Q: The target is carbon monoxide dehydrogenase subunit G from Pseudomonadota: MELKEEIFIPASRETVYAALNDTEMLKACIPGCEELIRHSDTELEAKVVLKVGPVKARFAGKVTLNPYDPPRAFSLTGEGNGGAAGFAKGGADVVLEEVEGGTRLTYEAKADIGGKLAQLGSRLVQGTAKKLSAKFFACLAEKVSEGEAAPAA

The starting minibinder is: GNSAKKKAALMAKMQKIMDKLMKKMKKKMEKVLNGDDEEDEEDEEEEEELQKELARLLQEAQNNGFEDAVQAVMFELFMMHIFALAFLLSQ

Computed backbone of the complex, before any changes:
Amino acid sequence: MELKEEIFIPASRETVYAALNDTEMLKACIPGCEELIRHSDTELEAKVVLKVGPVKARFAGKVTLNPYDPPRAFSLTGEGNGGAAGFAKGGADVVLEEVEGGTRLTYEAKADIGGKLAQLGSRLVQGTAKKLSAKFFACLAEKVSEGEAAPAA
Amino acid sequence: GNSAKKKAALMAKMQKIMDKLMKKMKKKMEKVLNGDDEEDEEDEEEEEELQKELARLLQEAQNNGFEDAVQAVMFELFMMHIFALAFLLSQ
């Protein structure tokens, strides 16, 4: 099942594209992300801490950007490895179209998961991917719009 | 010896709780997708008790130095939390 969505952002395509490649923007909009470290133009590492009562665990995820057609299109993938407990992979292909008054952002998101939560089935796994992608791109659209409204230096 | 048996027993208890929590989460997620808005207060009370029990077992595993067991269960809980966040199931 493929998840295709579209949103309108009242900002130039160049502004939207730059935001999608901005480390601080990604950190702010990736749900649960506490730390995002950029290793290169295309490789980032996300770190998350989970606490349950007094017990803490740290997880690291890999984020890879593929700027295959700037400023029109790119893809991103994220993955986390839980060892024997499983894995999570996700990604989106993003296309930006210049339109009247701003940018039309179209994305197609996919997810793959191994381990115990794969037992939820494809409907719930892809439904999760759809909802998380919607949260991410809504966050990005909002922050880009706030940046357009910010006072000039 | 004794450490390996203790670790296996703790893992078994935690996995049983994880199975119950995942079943409850799956039920809630399916209700959201189907547009069903039926609440079950008894389920929420049971879920809270299961979470408290799991936290106690995780602490016990950590105190015994079973770091790989703690990490595995915590990864599953993290993923469940992400799924719950996506469906706005947090209460």

A: All structures and binding effects here come from computation rather than measurement.

Q: How would you describe the impact of the first step, M29W/F75Y/M80S/F83L, on binding?

A: Strongly negative, by prediction, so the starting design remains the parent sequence. In it, binder F75 lies against target F59 and a glycine-rich strand, while binder M29, M80 and F83 cover a hydrophobic patch including target L117, L120 and L124. The variant cannot be placed reliably on the target, so no single replacement can be blamed.

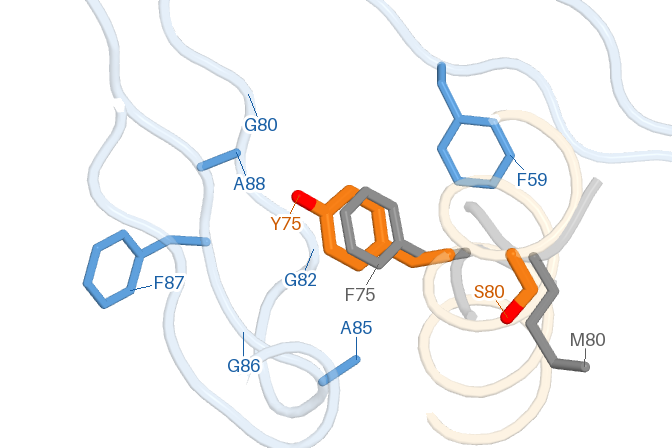
F75Y/M80S with target F59, G82 and F87; old side chains are gray, new ones orange and target residues blue. Each close-up shows one of several predicted models, with close polar atoms joined by dashes; the text follows the consensus of the predictions, so the two can differ.

Q: Does A55I/Q59S/I82Q/L85I weaken binding?

A: Yes, it is predicted to. Binder I55 gains contact with target V52, but the shorter S59 only grazes target P54, and polar Q82 gives up the isoleucine's packing on target L132. The lost packing may outweigh the gain.

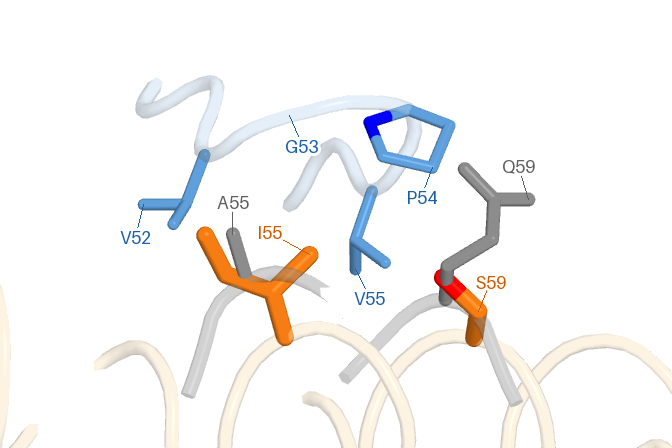
A55I/Q59S beside target V52, P54 and V55.

Q: Would K26N/F75Y strengthen how the binder grips the target?

A: No, the modelled grip is far weaker, with no dependable bound arrangement. Binder K26 originally rests on target L120 and L124, which asparagine may be too short to reach. F75Y appears in both large losses, hinting that its added hydroxyl is unwelcome, though neither step isolates it.

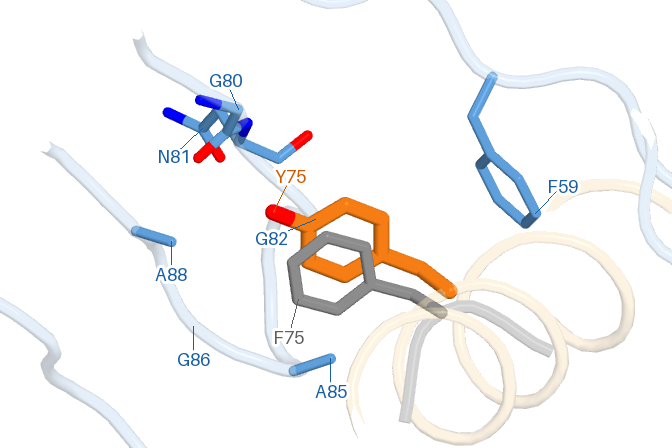
F75Y among target F59, G82, A85 and A88.

Q: Tell me whether the L33H/Q71Y variant gains or loses affinity.

A: It loses predicted affinity. Binder H33 hydrogen-bonds to target R123 but lacks the leucine's packing on target L124, and binder N34 loses its own bond to that arginine. Binder Y71 trades a backbone hydrogen bond with target R58 for one with N81 and meets target F59 and G82, apparently without compensating.

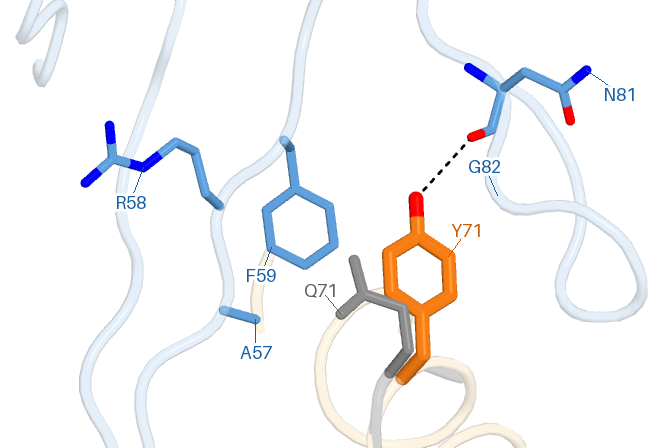
Q71Y near target R58, F59, N81 and G82.

Q: Does Q15E/M22V/E47A/Q59L leave affinity intact?

A: Yes, computed affinity holds, and the parent sequence stays. Binder E15 turns a hydrogen bond with target K116 into a salt bridge, and binder L59 adds contact with target V55, but the smaller V22 no longer reaches target L117. These effects may cancel. Binder position 47 makes no lasting contact either way.

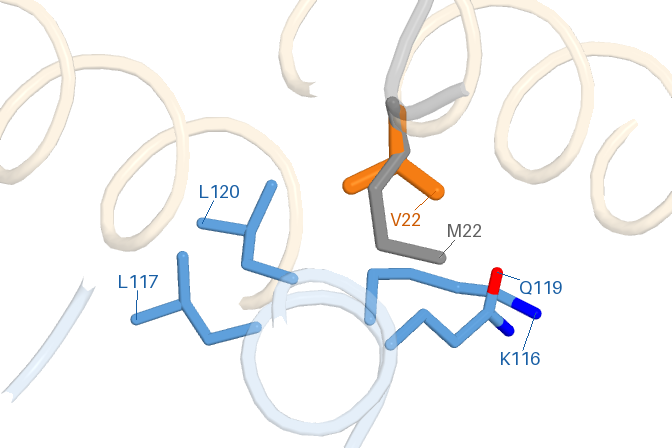
M22V with target K116, L117, Q119 and L120.

Q: Were the binder to carry F75W/L89G, how would it fare relative to the parent sequence?

A: Likely better, and this becomes the parent sequence. Binder W75 keeps the phenylalanine's contacts and extends to target G80, N81 and A88. Glycines leave backbone exposed, offering a surface that plausibly suits a broad, flat indole ring. Binder position 89 stays off the target, so tryptophan is the likelier contributor, though it is not tested alone.

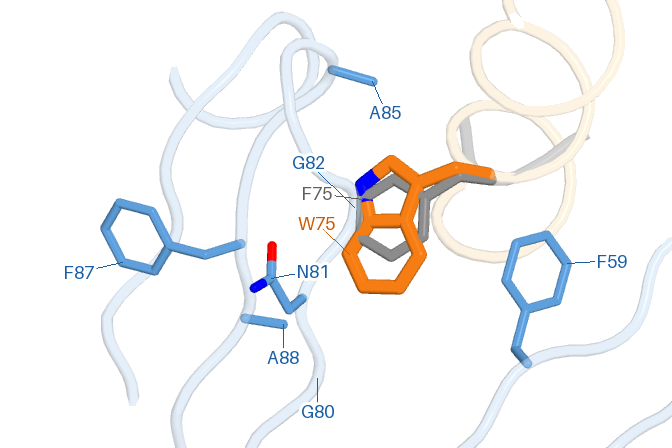
F75W against target F59, G80, N81 and A88.

Q: What impact does L33E/W75E have on binding?

A: A large negative one is expected. Binder E75 hydrogen-bonds to the backbone of target A84 but keeps only target F59 and G82 as packing partners. Binder E33 merely brushes target R123 and L124, and the salt bridge from binder D19 to target K116 disappears. Carboxylates seem poor substitutes for these hydrophobic side chains.

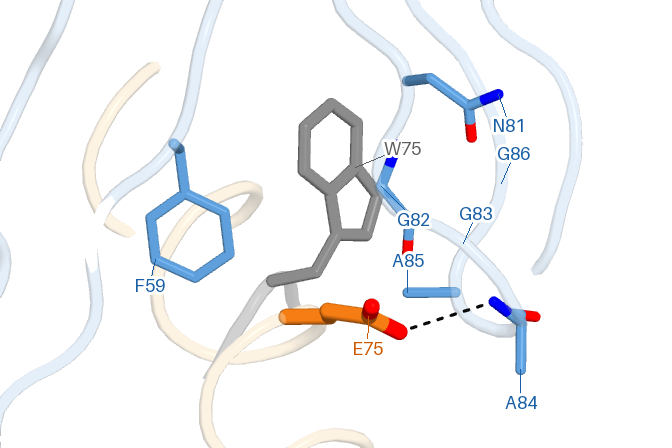
W75E with target F59, G82 and A84.

Q: Does M22I/M25L/A55G/F83M weaken binding?

A: No, it strengthens predicted binding, and all four replacements enter the parent sequence. The contacts do not explain why. Binder I22 keeps the methionine's partners, and G55 still only skims target V52. Binder L25 leaves target L120, while binder M83 retains target L117, L120 and T128 but loses I113 and V125.

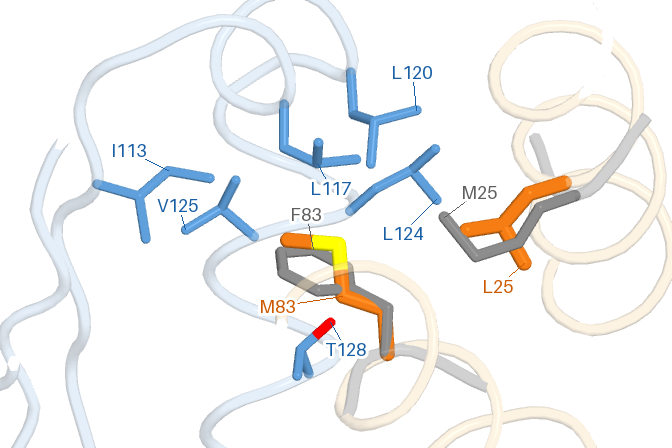
F83M/M25L with target I113, L117, L120, V125 and T128.

Q: Would I22M/W75F tighten the binder's grip?

A: No, it is expected to loosen greatly. Both replacements restore starting residues. Binder F75 gives up target G80, N81 and A88, and binder M22 now misses target K116 and Q119. This fits a preference for the larger ring, although position 22 may share responsibility.

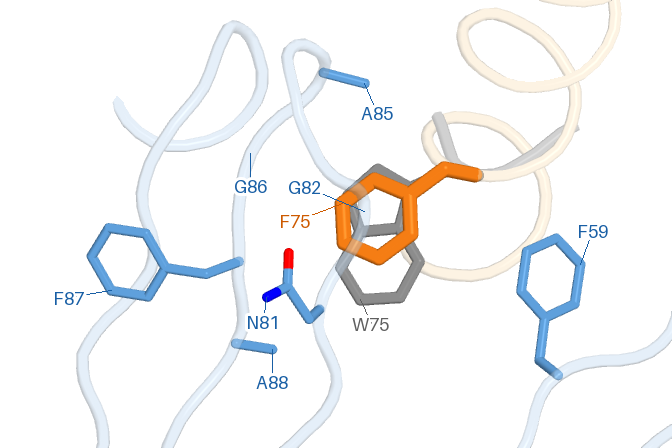
W75F beside target F59, N81, G82 and A88.

Q: Does the A72K/L77Y variant gain or lose affinity?

A: Neither; predicted affinity is about the same, and the parent sequence is kept. Binder K72 settles against target A85, and binder Y77 reaches target L50 as well as V52. Losses elsewhere, including binder M80 on target L117, may offset these additions.

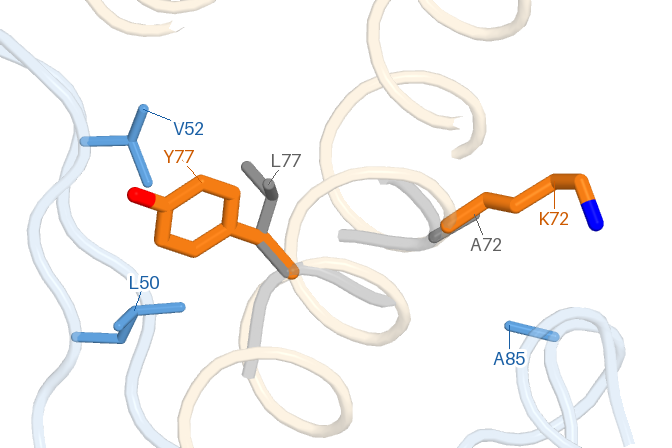
L77Y/A72K with target L50, V52 and A85.

Q: Is affinity preserved with M80L/L85M?

A: Yes, modelled affinity is intact, though neither replacement is carried forward. Binder L80 draws back from target L117, whereas binder M85 makes fuller contact with target P31. One hydrophobic contact appears to be traded for another.

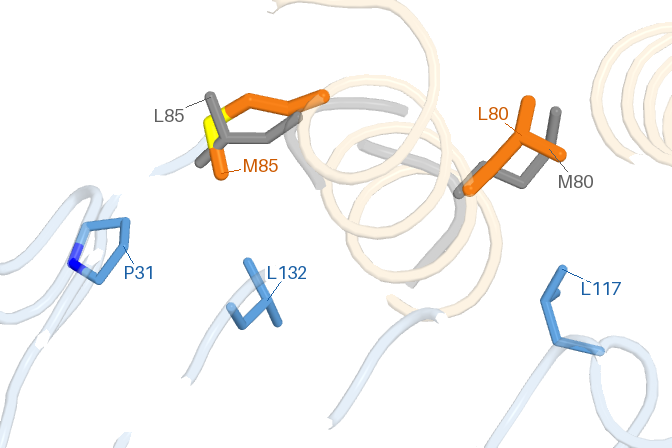
L85M/M80L with target P31, L117 and L132.

Q: With H81Y/F87T, how would the binder compare with the parent sequence?

A: Likely worse. Binder Y81 finds target L50, where histidine has no steady contact. However, binder F87 spans target L124, G127, T128 and K131, and threonine keeps only the last. Losing an aromatic ring along this helix probably costs more than the tyrosine adds.

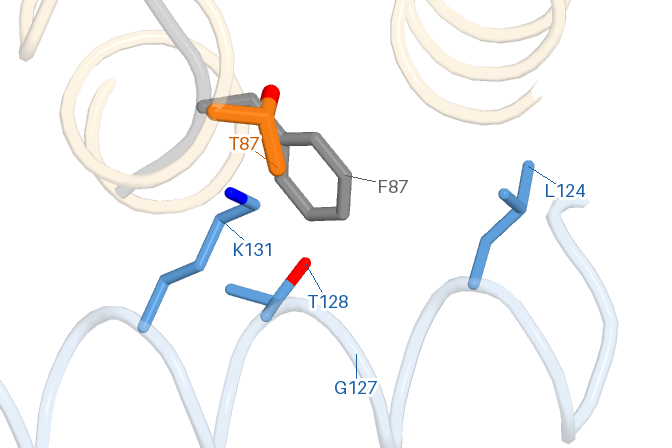
F87T against target L124, G127, T128 and K131.

Q: How would you describe the effect of L77M/F78L on binding?

A: Negligible, by prediction, so the parent sequence stands. Binder M77 touches target V52 as leucine does. Binder L78 loses target V48 but holds F59, suggesting that a smaller hydrophobic side chain can serve here.

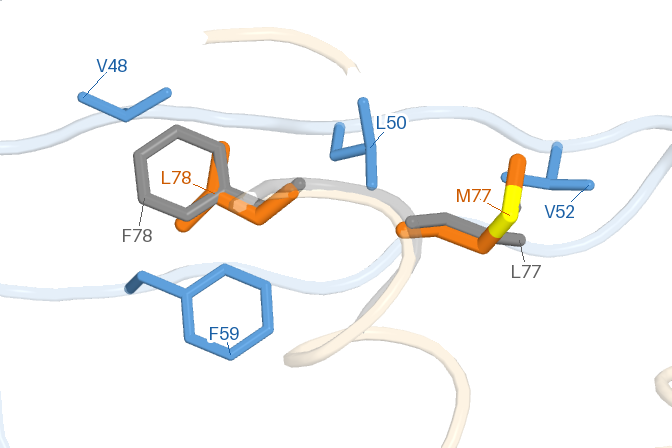
F78L/L77M near target V48, V52 and F59.

Q: Does W75I/L77N weaken binding?

A: Yes, computed binding falls sharply. Binder N77 still contacts target V52, but binder I75 retains only target F59 and G82. Hydrophobicity alone seems insufficient at position 75, since a compact, branched side chain cannot cover the strand as indole does. The polar asparagine may also contribute.

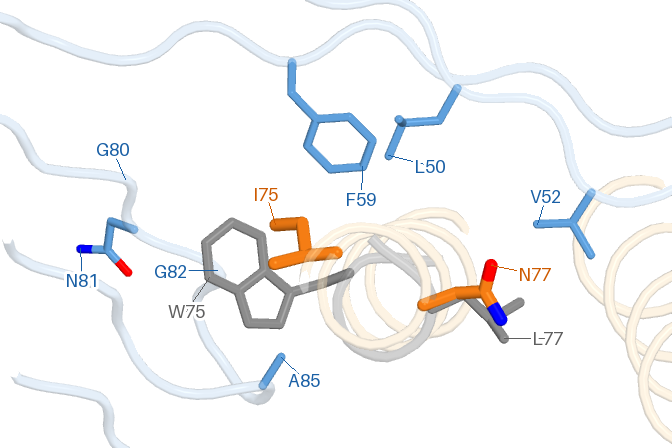
W75I/L77N with target V52, F59 and G82.

Q: Would K26V/A86D strengthen the grip?

A: No, it weakens the predicted grip. Binder V26 hardly reaches target L120 and L124, where lysine lays its long carbon chain. Binder D86 loses the alanine's contacts with target T128 and L132, perhaps because a charge sits poorly on that largely nonpolar spot.

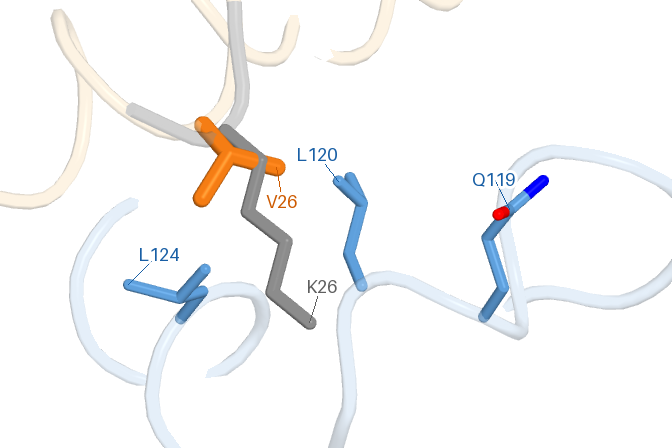
K26V beside target Q119, L120 and L124.

Q: Tell me whether Q15W/E30V/L33Y/M80I gains or loses affinity.

A: It loses modelled affinity. Binder W15 leans on target K116 without the glutamine's hydrogen bond, while binder I80 keeps target L117. Binder V30 and Y33 both give up packing on target L124, and binder N34 no longer bonds to target R123. A looser hold on this helix is a plausible cause.

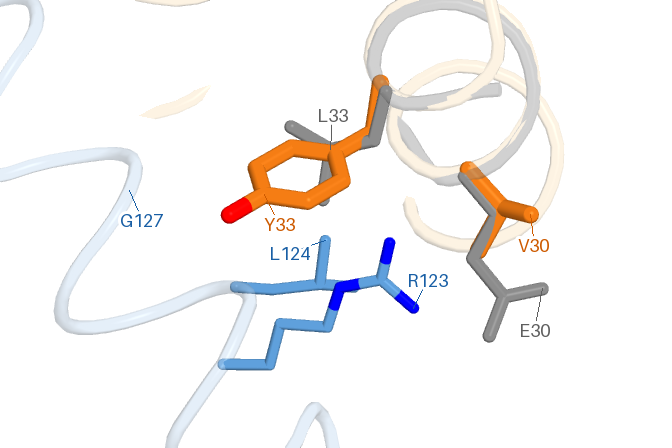
L33Y/E30V with target R123, L124 and G127.

Q: Does D19R/W75Y leave affinity intact?

A: No, predicted affinity drops. Reversing the charge at binder position 19 removes the salt bridge to target K116. Binder Y75 stays on target F59, N81, G82 and A85 but misses the rest of the tryptophan's footprint. Either loss could matter.

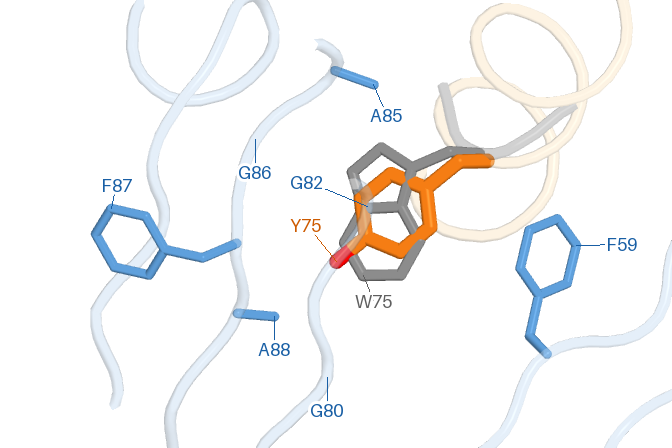
W75Y among target F59, G80, G82, A85 and A88.

Q: Were the binder to carry Q15E/K26I/W75S/F87Y, how would it fare?

A: Likely far worse than the parent sequence. Binder S75 contacts only target G82, with a backbone hydrogen bond, and binder E15 scarcely meets target K116. Binder I26 and Y87 preserve the earlier packing, and the tyrosine adds backbone hydrogen bonds to target L124 and T128. That leaves the missing indole as the main suspect.

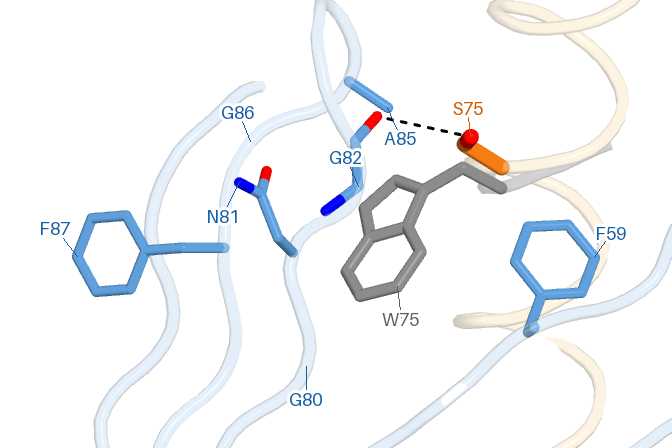
W75S with target F59, G80, G82 and F87.

Q: Which design comes out best overall?

A: The one combining F75W/L89G with M22I/M25L/A55G/F83M, predicted to bind far better than the start and with a confidently modelled interface. Its sequence is: GNSAKKKAALMAKMQKIMDKLIKKLKKKMEKVLNGDDEEDEEDEEEEEELQKELGRLLQEAQNNGFEDAVQAVMWELFMMHIMALAFLGSQ

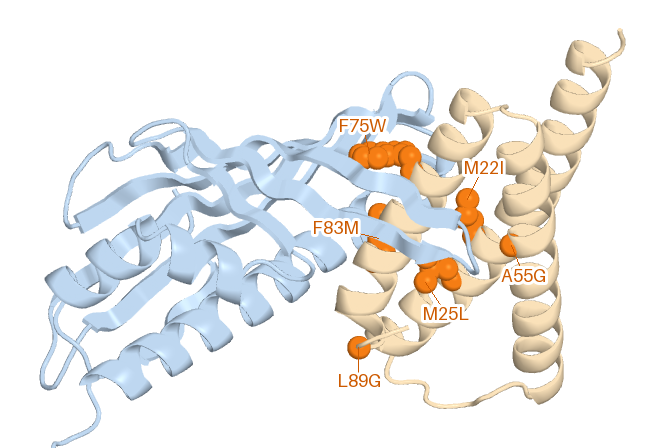
The final complex, with the target pale blue, the binder pale orange and side chains that differ from the start as orange spheres.

Q: What does this target want from a binder?

A: Above all, the predictions favor tryptophan at binder position 75, spread across target F59 and the glycine-rich stretch from G80 to A88. Every variant that removes it fares worse, though each also carries other replacements. Nearby, binder M74, L77 and F78 supply hydrophobic cover for the target's strands, with some latitude at 77 and 78.

Along the target's helical face, from L117 to L132, they favor nonpolar packing from binder I22, L33, M79 and M83, a small A86, an aromatic F87 and the long chain of K26. Polar contacts border this patch: binder Q15 and acidic D19 pair with target K116, and binder N34 with target R123.

Judging from combined replacements, the predictions argue against smaller or more polar side chains at binder position 75, a positive charge at 19, acids at 33 or 86, a polar residue at 82 and loss of the ring at 87. New hydrogen bonds do not appear to repay the loss of broad packing on this target.